# Single-residue swaps in a minibinder against a GNAT family N-acetyltransferase

The target is a GNAT family N-acetyltransferase.

Target sequence: MMEILQGNNKFYVGNEASPDAEITFQPSGDAIVIDHTYTDPKLRGQGIAKQLVERAVDYAREHNLKIVPLCPYARVVMERDPEMQSLIK

Starting binder sequence: DEFLRRLERLRKFHEELMRQSREIYERYRGRSLLLIEGLARLFDSFFPGMAEDYRRAFKELLARGKSSEEIYNFFAYIIRTAYNNFLDDLEANR

Predicted structure:
């Protein structure tokens, strides 16, 4: 079972420097810009990509931030769920 | 099989986006502002509502001195990594 860990402006699985999966973001005023979402093909089928987006959304909610999902996957995931969609800047 | 049909649709969607992006790059290589607009419009046709975010991001790369090739490589990277994430999602919900 994979554990999602927090790093500097990211959440990741595995090694922080060379993760098996990660979502990264940059602060931008009242928002974070999600600029990278990666899942190694060896982890495919485990839903880790969606979990990473959900974790980044939880982080933004905890910090009262909006999200600019520059990554198309992250945007699609967020648009599917009205609660997450409400955080899109 | 519904899973196989969805997988094929996703694959075709990705391949067409990449094919059209390569055509735009070849048409506008070395002309970065035209490339940026072409890629943003293409992206919006596949993922509506994101064009302005991409124009801003690519213009920032240009302002940092990135070449038209580097801007295209950033675009291609975003799309390829997104495709892998869509595959993860599709397989997880099989």
């Amino acid at each position: 079972m994979m554990e999602i860990l927090q790093g500097n402006n990211k959440f990741y699985v595995g090694n922080e420097a060379s993760p098996d999966a990660e979502i990264t973001f940059q602060p931008s005023g009242d928002a974070i810009v999600i600029d990278h979402t990666y899942t190694d093909p060896k982890l495919r089928g485990q839903g880790i990509a969606k979990q990473l987006v959900e974790r980044a959304v939880d982080y933004a909610r905890e910090h009262n931030l909006k999200i600019v999902p520059l990554c198309p996957y992250a945007r699609v995931v967020m648009e599917r769920d009205p609660e997450m969609q409400s955080l899109i800047k | 099989d519904e899973f196989l049909r969805r997988l094929e649709r996703l694959r075709k969607f990705h391949e067409e986006l990449m094919r059209q992006s390569r055509e735009i790059y070849e048409r506008y290589r070395g002309r970065s502002l035209l490339l940026i607009e072409g890629l943003a419009r293409l992206f919006d046709s596949f993922f509506p509502g994101m064009a302005e975010d991409y124009r801003r991001a690519f213009k920032e790369l240009l302002a940092r001195g990135k070449s038209s090739e580097e801007i295209y490589n950033f675009f291609a990277y975003i799309i390829r990594t997104a495709y892998n994430n869509f595959l993860d999602d599709l397989e997880a919900n099989r």

All structures and outcomes described here are computed predictions, and none has been tested by experiment.

## Step 1: A92Q

The starting design is the first template. Its Ala92, in helix 4, rests against the target's loop residue Gly45 and is swapped for glutamine. Computed binding goes down. Gln92 reaches target Gly47 as well as Gly45, but this glycine-rich loop probably offers little to repay the cost of confining a long side chain.

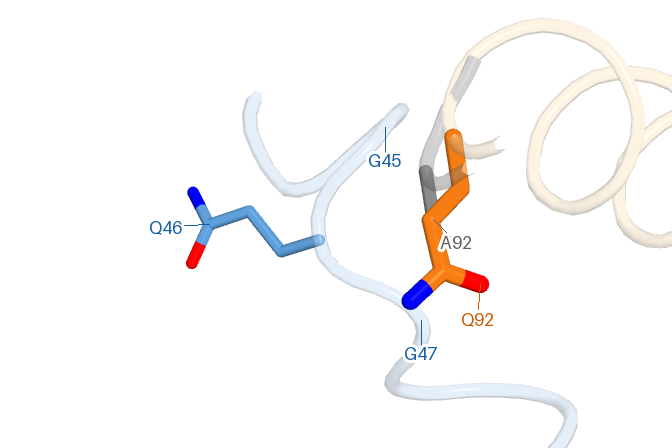
A92Q near target Gly45, Gln46 and Gly47, with the old side chain in gray, the new one in orange and target residues in blue. In every panel, a dashed line is a polar contact in that particular model; the text goes by what most predictions agree on, which may be fewer bonds.

## Step 2: D88E

Binder Asp88, in helix 4, hydrogen bonds to the target backbone from Gly45 through Ala49, where a loop runs into a helix. Lengthening it to glutamate is computed to be unfavorable. Glu88 keeps the bonds to target Gln46, Gly47 and Ile48 but loses those to Gly45 and Ala49. The charge is unchanged, so the likely problem is that the extra methylene misaligns the carboxylate with the backbone amides.

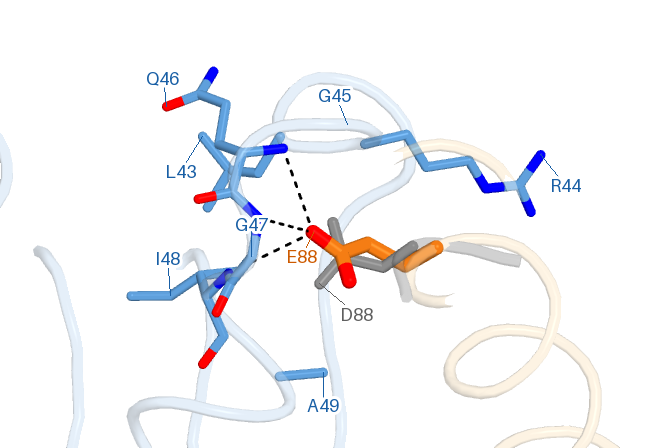
D88E beside the target stretch from Leu43 to Ala49.

## Step 3: D89W

Tryptophan replaces Asp89 of binder helix 4, which hydrogen bonds to target Tyr73 and forms a salt bridge with target Arg80. The variant ranks worse. Trp89 only grazes those two residues, and neighboring binder Asp88 loses its backbone bonds to target Gly47 and Ala49. The bulky ring appears both to give up polar pairings and to unsettle its neighbor.

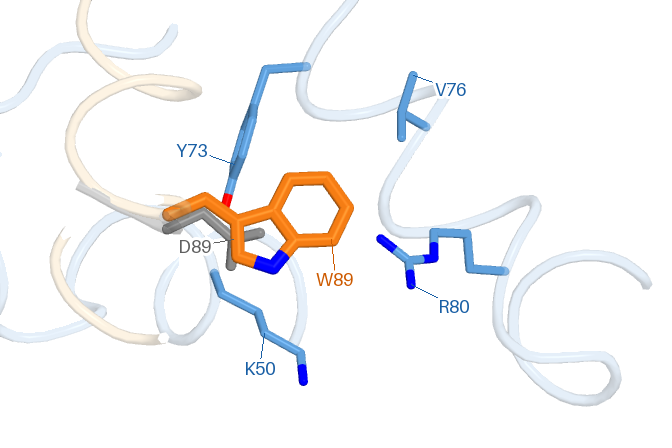
D89W with target Lys50, Tyr73, Val76 and Arg80.

## Step 4: E60R

Glu60, in binder helix 3, has no lasting contact with the target, and a swap to arginine reverses its charge. Computed binding goes up, and E60R is carried forward in the template. Arg60 also has no stable partner on the target, so contacts do not explain the gain. Longer-range electrostatics or an effect on the binder's own fold may contribute.

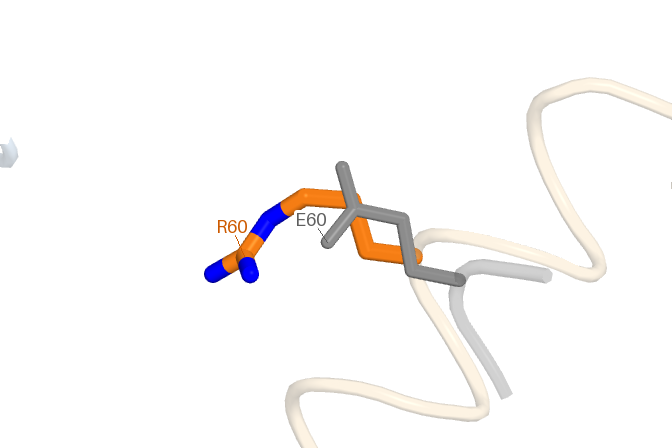
E60R, with no target residue near enough to be shown.

## Step 5: L87F

Leu87 of binder helix 4 lies against the target's loop residue Arg44 and becomes phenylalanine. The swap is predicted to be severely damaging. Phe87 still meets Arg44, while binder Asp88 gains a contact with that arginine and loses its backbone bond to target Gly47. A rigid ring may shift the helix against the loop, although such modest changes hardly account for so large a drop.

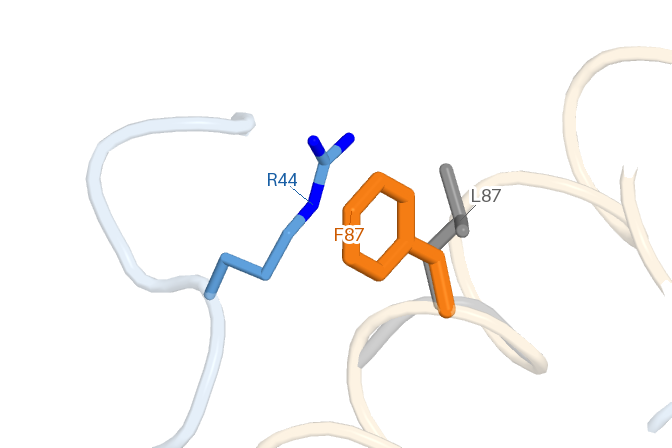
L87F next to target Arg44.

## Step 6: Y77S

Binder Tyr77, in helix 4, leans on the target's strand residue His36 and hydrogen bonds to it. With serine in its place, computed binding is essentially unchanged, and the template keeps tyrosine. Ser77 makes no persistent target contact, and a hydrogen bond to the backbone of target Thr37 passes from binder Asn85 to binder Thr81. Either the ring contributes little or this rearrangement offsets its loss.

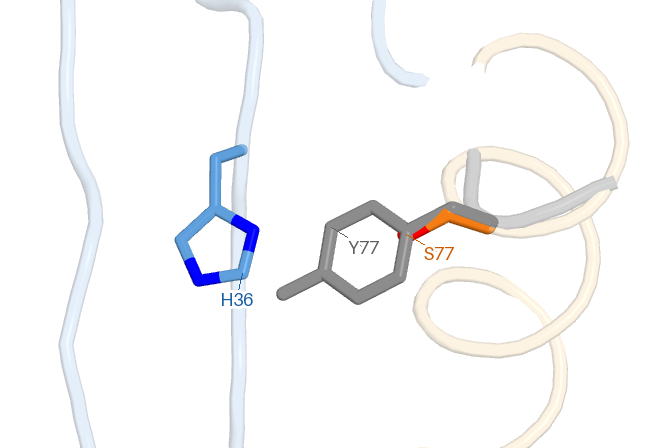
Y77S next to target His36.

## Step 7: L87Y

Binder Leu87, in contact with target Arg44, is now swapped for tyrosine. This design ranks worse than the template. Tyr87 stays on Arg44 and binder Phe74 gains contact with target Leu70, but the bond from binder Asp88 to target Gly47 again disappears. Both aromatic swaps share that loss, which suggests that leucine's smaller aliphatic shape fits better beside the loop.

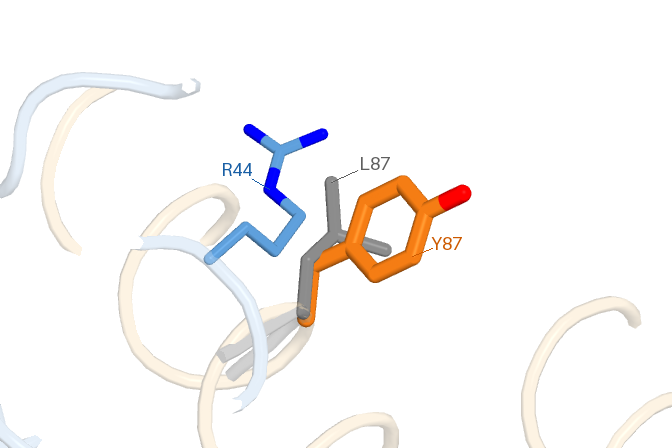
L87Y next to target Arg44.

## Step 8: F86V

Valine replaces Phe86 of binder helix 4, whose ring covers Pro72, Tyr73 and Val76 on a target helix. Computed binding goes down sharply. Val86 reaches only Tyr73, and the salt bridge from binder Asp89 to target Arg80 is lost. Added contacts, including binder Ala82 with target Tyr73, do not compensate. This nonpolar patch seems to need a side chain broad enough to span it.

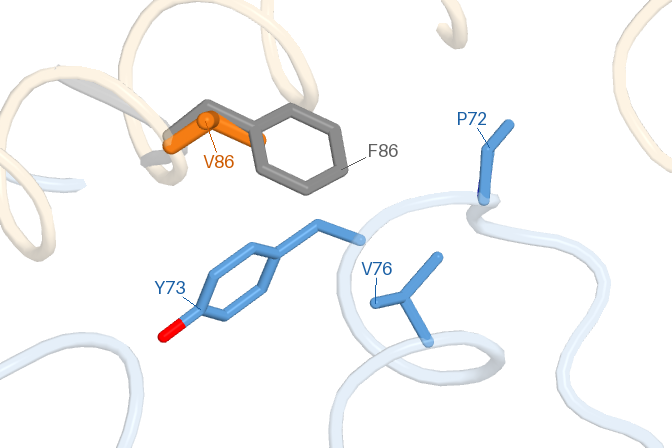
F86V with target Pro72, Tyr73 and Val76.

## Step 9: A92L

Binder Ala92, which touches target Gly45, becomes leucine. The change is computed to be unfavorable. Like glutamine, Leu92 extends to target Gly47, and here binder Asp88 loses its backbone bonds to target Gly47 and Ile48. Since polar and nonpolar replacements both rank below alanine, size is the likelier cause.

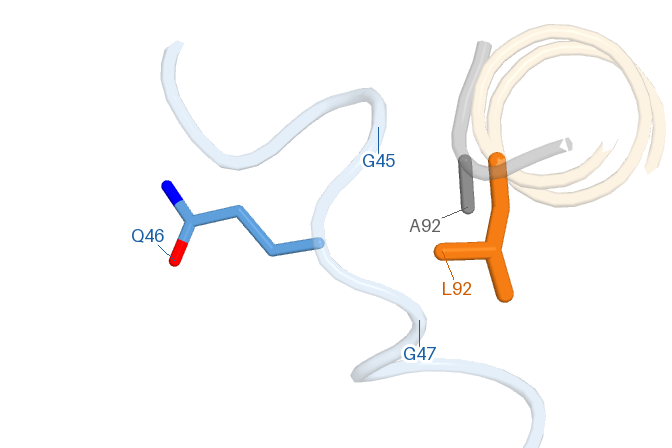
A92L near target Gly45, Gln46 and Gly47.

## Step 10: F47V

Phe47 sits in a binder loop and presses on target Pro72. Swapping it for valine is predicted to be damaging. Val47 has no sustained contact with the target, although binder Ile78 picks up target Leu70. The short, branched side chain probably cannot bridge the distance to the proline ring.

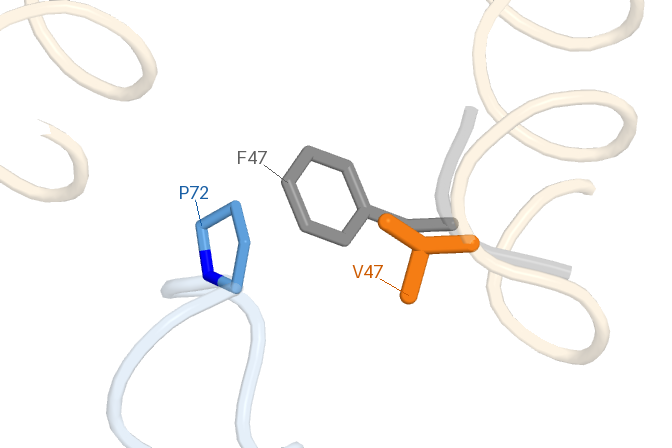
F47V near target Pro72.

## Step 11: D88W

Tryptophan takes the place of binder Asp88, the partner of the target backbone from Gly45 to Ala49. The swap is predicted to be tolerated, with no clear gain, so the template keeps aspartate. Trp88 gives up those hydrogen bonds and lies instead on target Thr39, Asp40, Pro41 and Arg44. That arginine gains a salt bridge with binder Glu91 and loses contact with binder Leu87. The new interactions plausibly balance the lost ones, whereas glutamate offers only a poorer version of the aspartate arrangement.

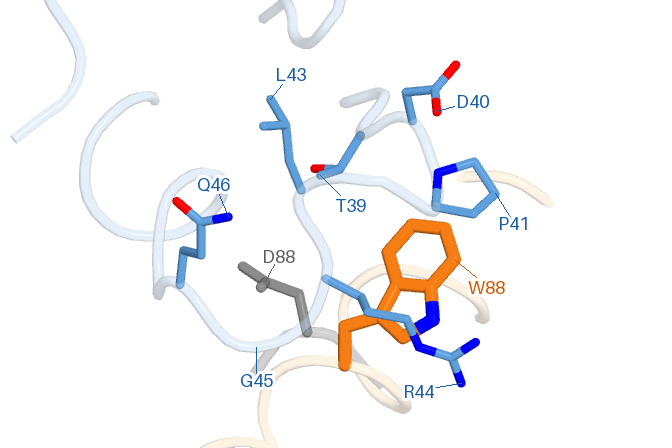
D88W with target Thr39 to Pro41 and Leu43 to Gln46.

## Step 12: T81G

Thr81, in binder helix 4, only brushes the target's strand residue Thr37, and a swap to glycine removes its side chain. This is predicted to be advantageous, and the template becomes E60R+T81G. Gly81 lightly touches target His36 and Thr37. Binder Ile79 now meets target Pro72, while binder Asn85 contacts target Tyr38 and trades a bond to the target backbone at Thr37 for one at Thr39. Glycine usually destabilizes a helix, but here it may let the helix settle more comfortably against the strand.

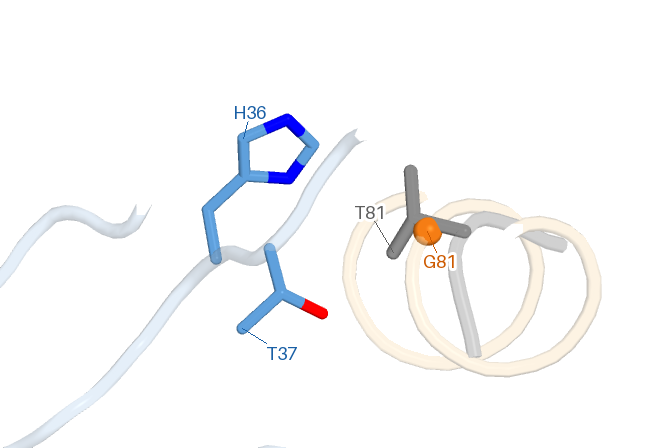
T81G beside target His36 and Thr37.

## Step 13: A57G

Ala57 of binder helix 3, whose methyl group meets the target's loop residue Leu70, is swapped for glycine. Computed binding goes down. Gly57 is left with only marginal contact to Leu70. The variant probably loses a small hydrophobic interaction and some helix stability without improving the fit elsewhere.

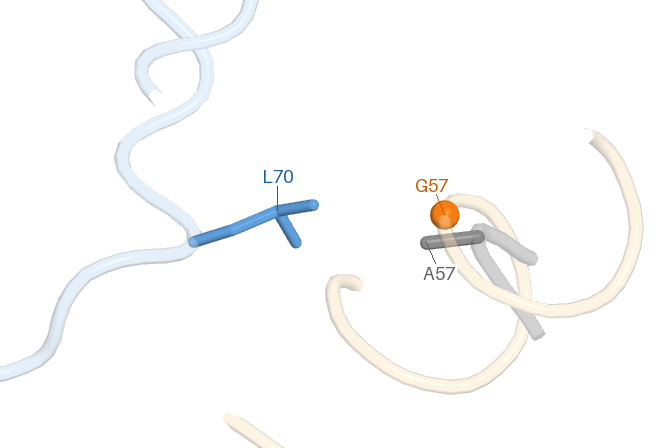
A57G next to target Leu70.

## Step 14: I78V

In the current template, Ile78 of binder helix 4 rests on target Leu70. Shortening it to valine leaves the ranking about level, and isoleucine stays. Val78 makes only glancing contact with target Asp35, Leu70, Cys71 and Pro72. Other binder residues around Leu70 may cover it well enough to make the missing carbon unimportant.

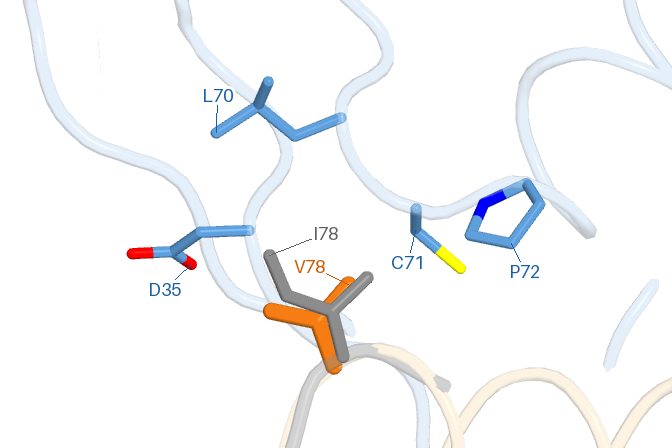
I78V with target Asp35, Leu70, Cys71 and Pro72.

## Step 15: I79M

Methionine replaces Ile79 of binder helix 4, which touches target Pro72. The swap is computed to be neutral and is not carried forward. Met79 keeps the same contact, suggesting that either nonpolar side chain can fill this space.

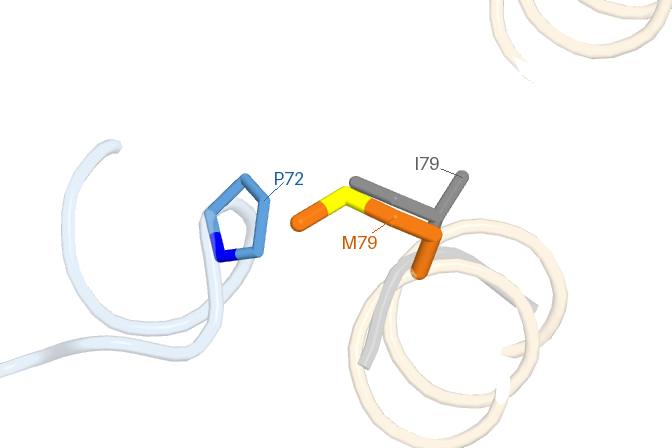
I79M near target Pro72.

## Step 16: F47Y

Binder Phe47, the loop residue on target Pro72, gains a hydroxyl by becoming tyrosine. Computed binding holds steady, and the template is unchanged. Tyr47 remains on Pro72, although binder Ile79 loses its contact there. The ring presumably does the same work with or without the hydroxyl.

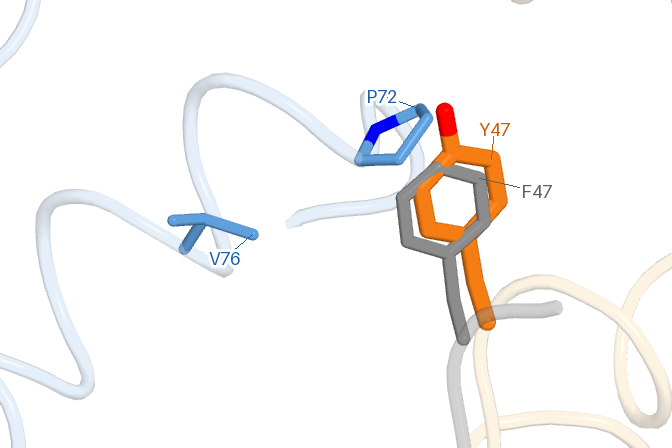
F47Y with target Pro72 and Val76.

## Step 17: F47L

Leucine is next to replace binder Phe47 against target Pro72. The variant ranks alongside the template, which keeps phenylalanine. Leu47 also holds the proline contact. Taken with the tyrosine result and the valine result on an earlier template, this implies that nonpolar reach matters more here than aromaticity.

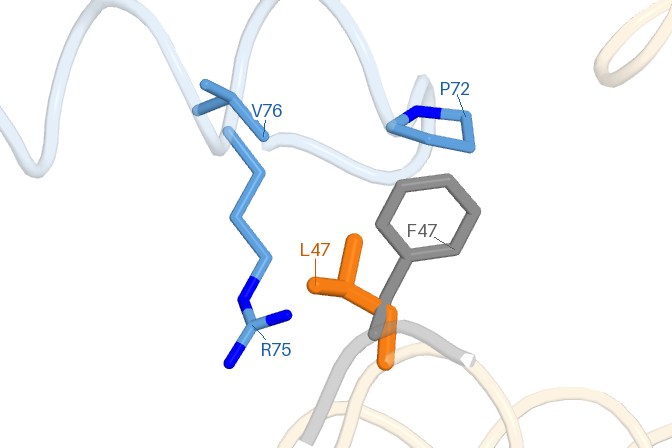
F47L with target Pro72, Arg75 and Val76.

## Step 18: N85S

Asn85 of binder helix 4 hydrogen bonds to target Thr37 and Thr39 and also touches target Tyr38, Ala49 and Tyr73. It is swapped for serine. Computed binding goes up by a large margin, and N85S joins the template. Ser85 keeps just the Thr37 bond and the Tyr73 contact, and binder Tyr77 now bonds to target His36 through its own backbone instead of its side chain. The shorter contact list does not itself explain the gain. As with T81G one turn away, a smaller residue may seat the helix better on the target strand.

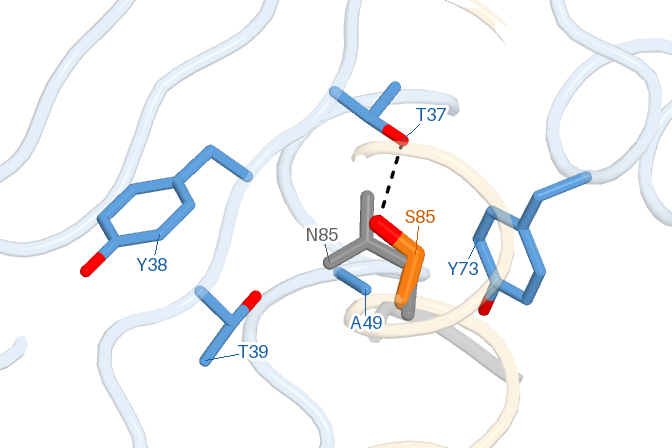
N85S among target Thr37, Tyr38, Thr39, Ala49 and Tyr73.

## E60R+T81G+N85S

The best design of the series is E60R+T81G+N85S. It ranks far better than the starting design, and its interface is predicted with confidence.

Final binder sequence: DEFLRRLERLRKFHEELMRQSREIYERYRGRSLLLIEGLARLFDSFFPGMAEDYRRAFKRLLARGKSSEEIYNFFAYIIRGAYNSFLDDLEANR

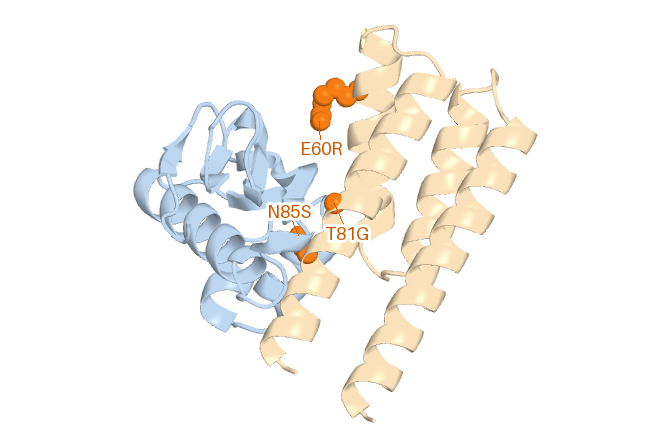
The final complex, with the target in pale blue, the binder in pale orange and the side chains that differ from the start as orange spheres.

The predictions favor a binder that covers the target's nonpolar surface around Leu70, Pro72, Tyr73 and Val76. On the binder, this means a broad side chain such as Phe86, a residue at position 47 long enough to reach the proline (phenylalanine, tyrosine or leucine), and alanine over glycine at 57. Positions 78 and 79 accept the conservative nonpolar swaps tried. Binder Phe43, Met50, Tyr54, Phe74 and Ala82 also line this surface, but their preferences are untested.

Opposite the target strand from His36 to Thr39, the predictions favor small binder residues, with glycine at 81 and serine at 85. Beside the target's glycine-rich loop they favor binder Leu87, a compact Ala92 and Asp88 bonded to the backbone, although tryptophan at 88 ranks similarly through different contacts. Binder Asp89 supplies a hydrogen bond to target Tyr73, and away from the interface arginine is preferred to glutamate at binder position 60.

The binder swaps that the predictions disfavor are valine at 47 or 86, glycine at 57, phenylalanine or tyrosine at 87, glutamate at 88, tryptophan at 89, and glutamine or leucine at 92. Across the series, computed binding appears to depend more on how well each side chain fits its space than on how many target residues it touches.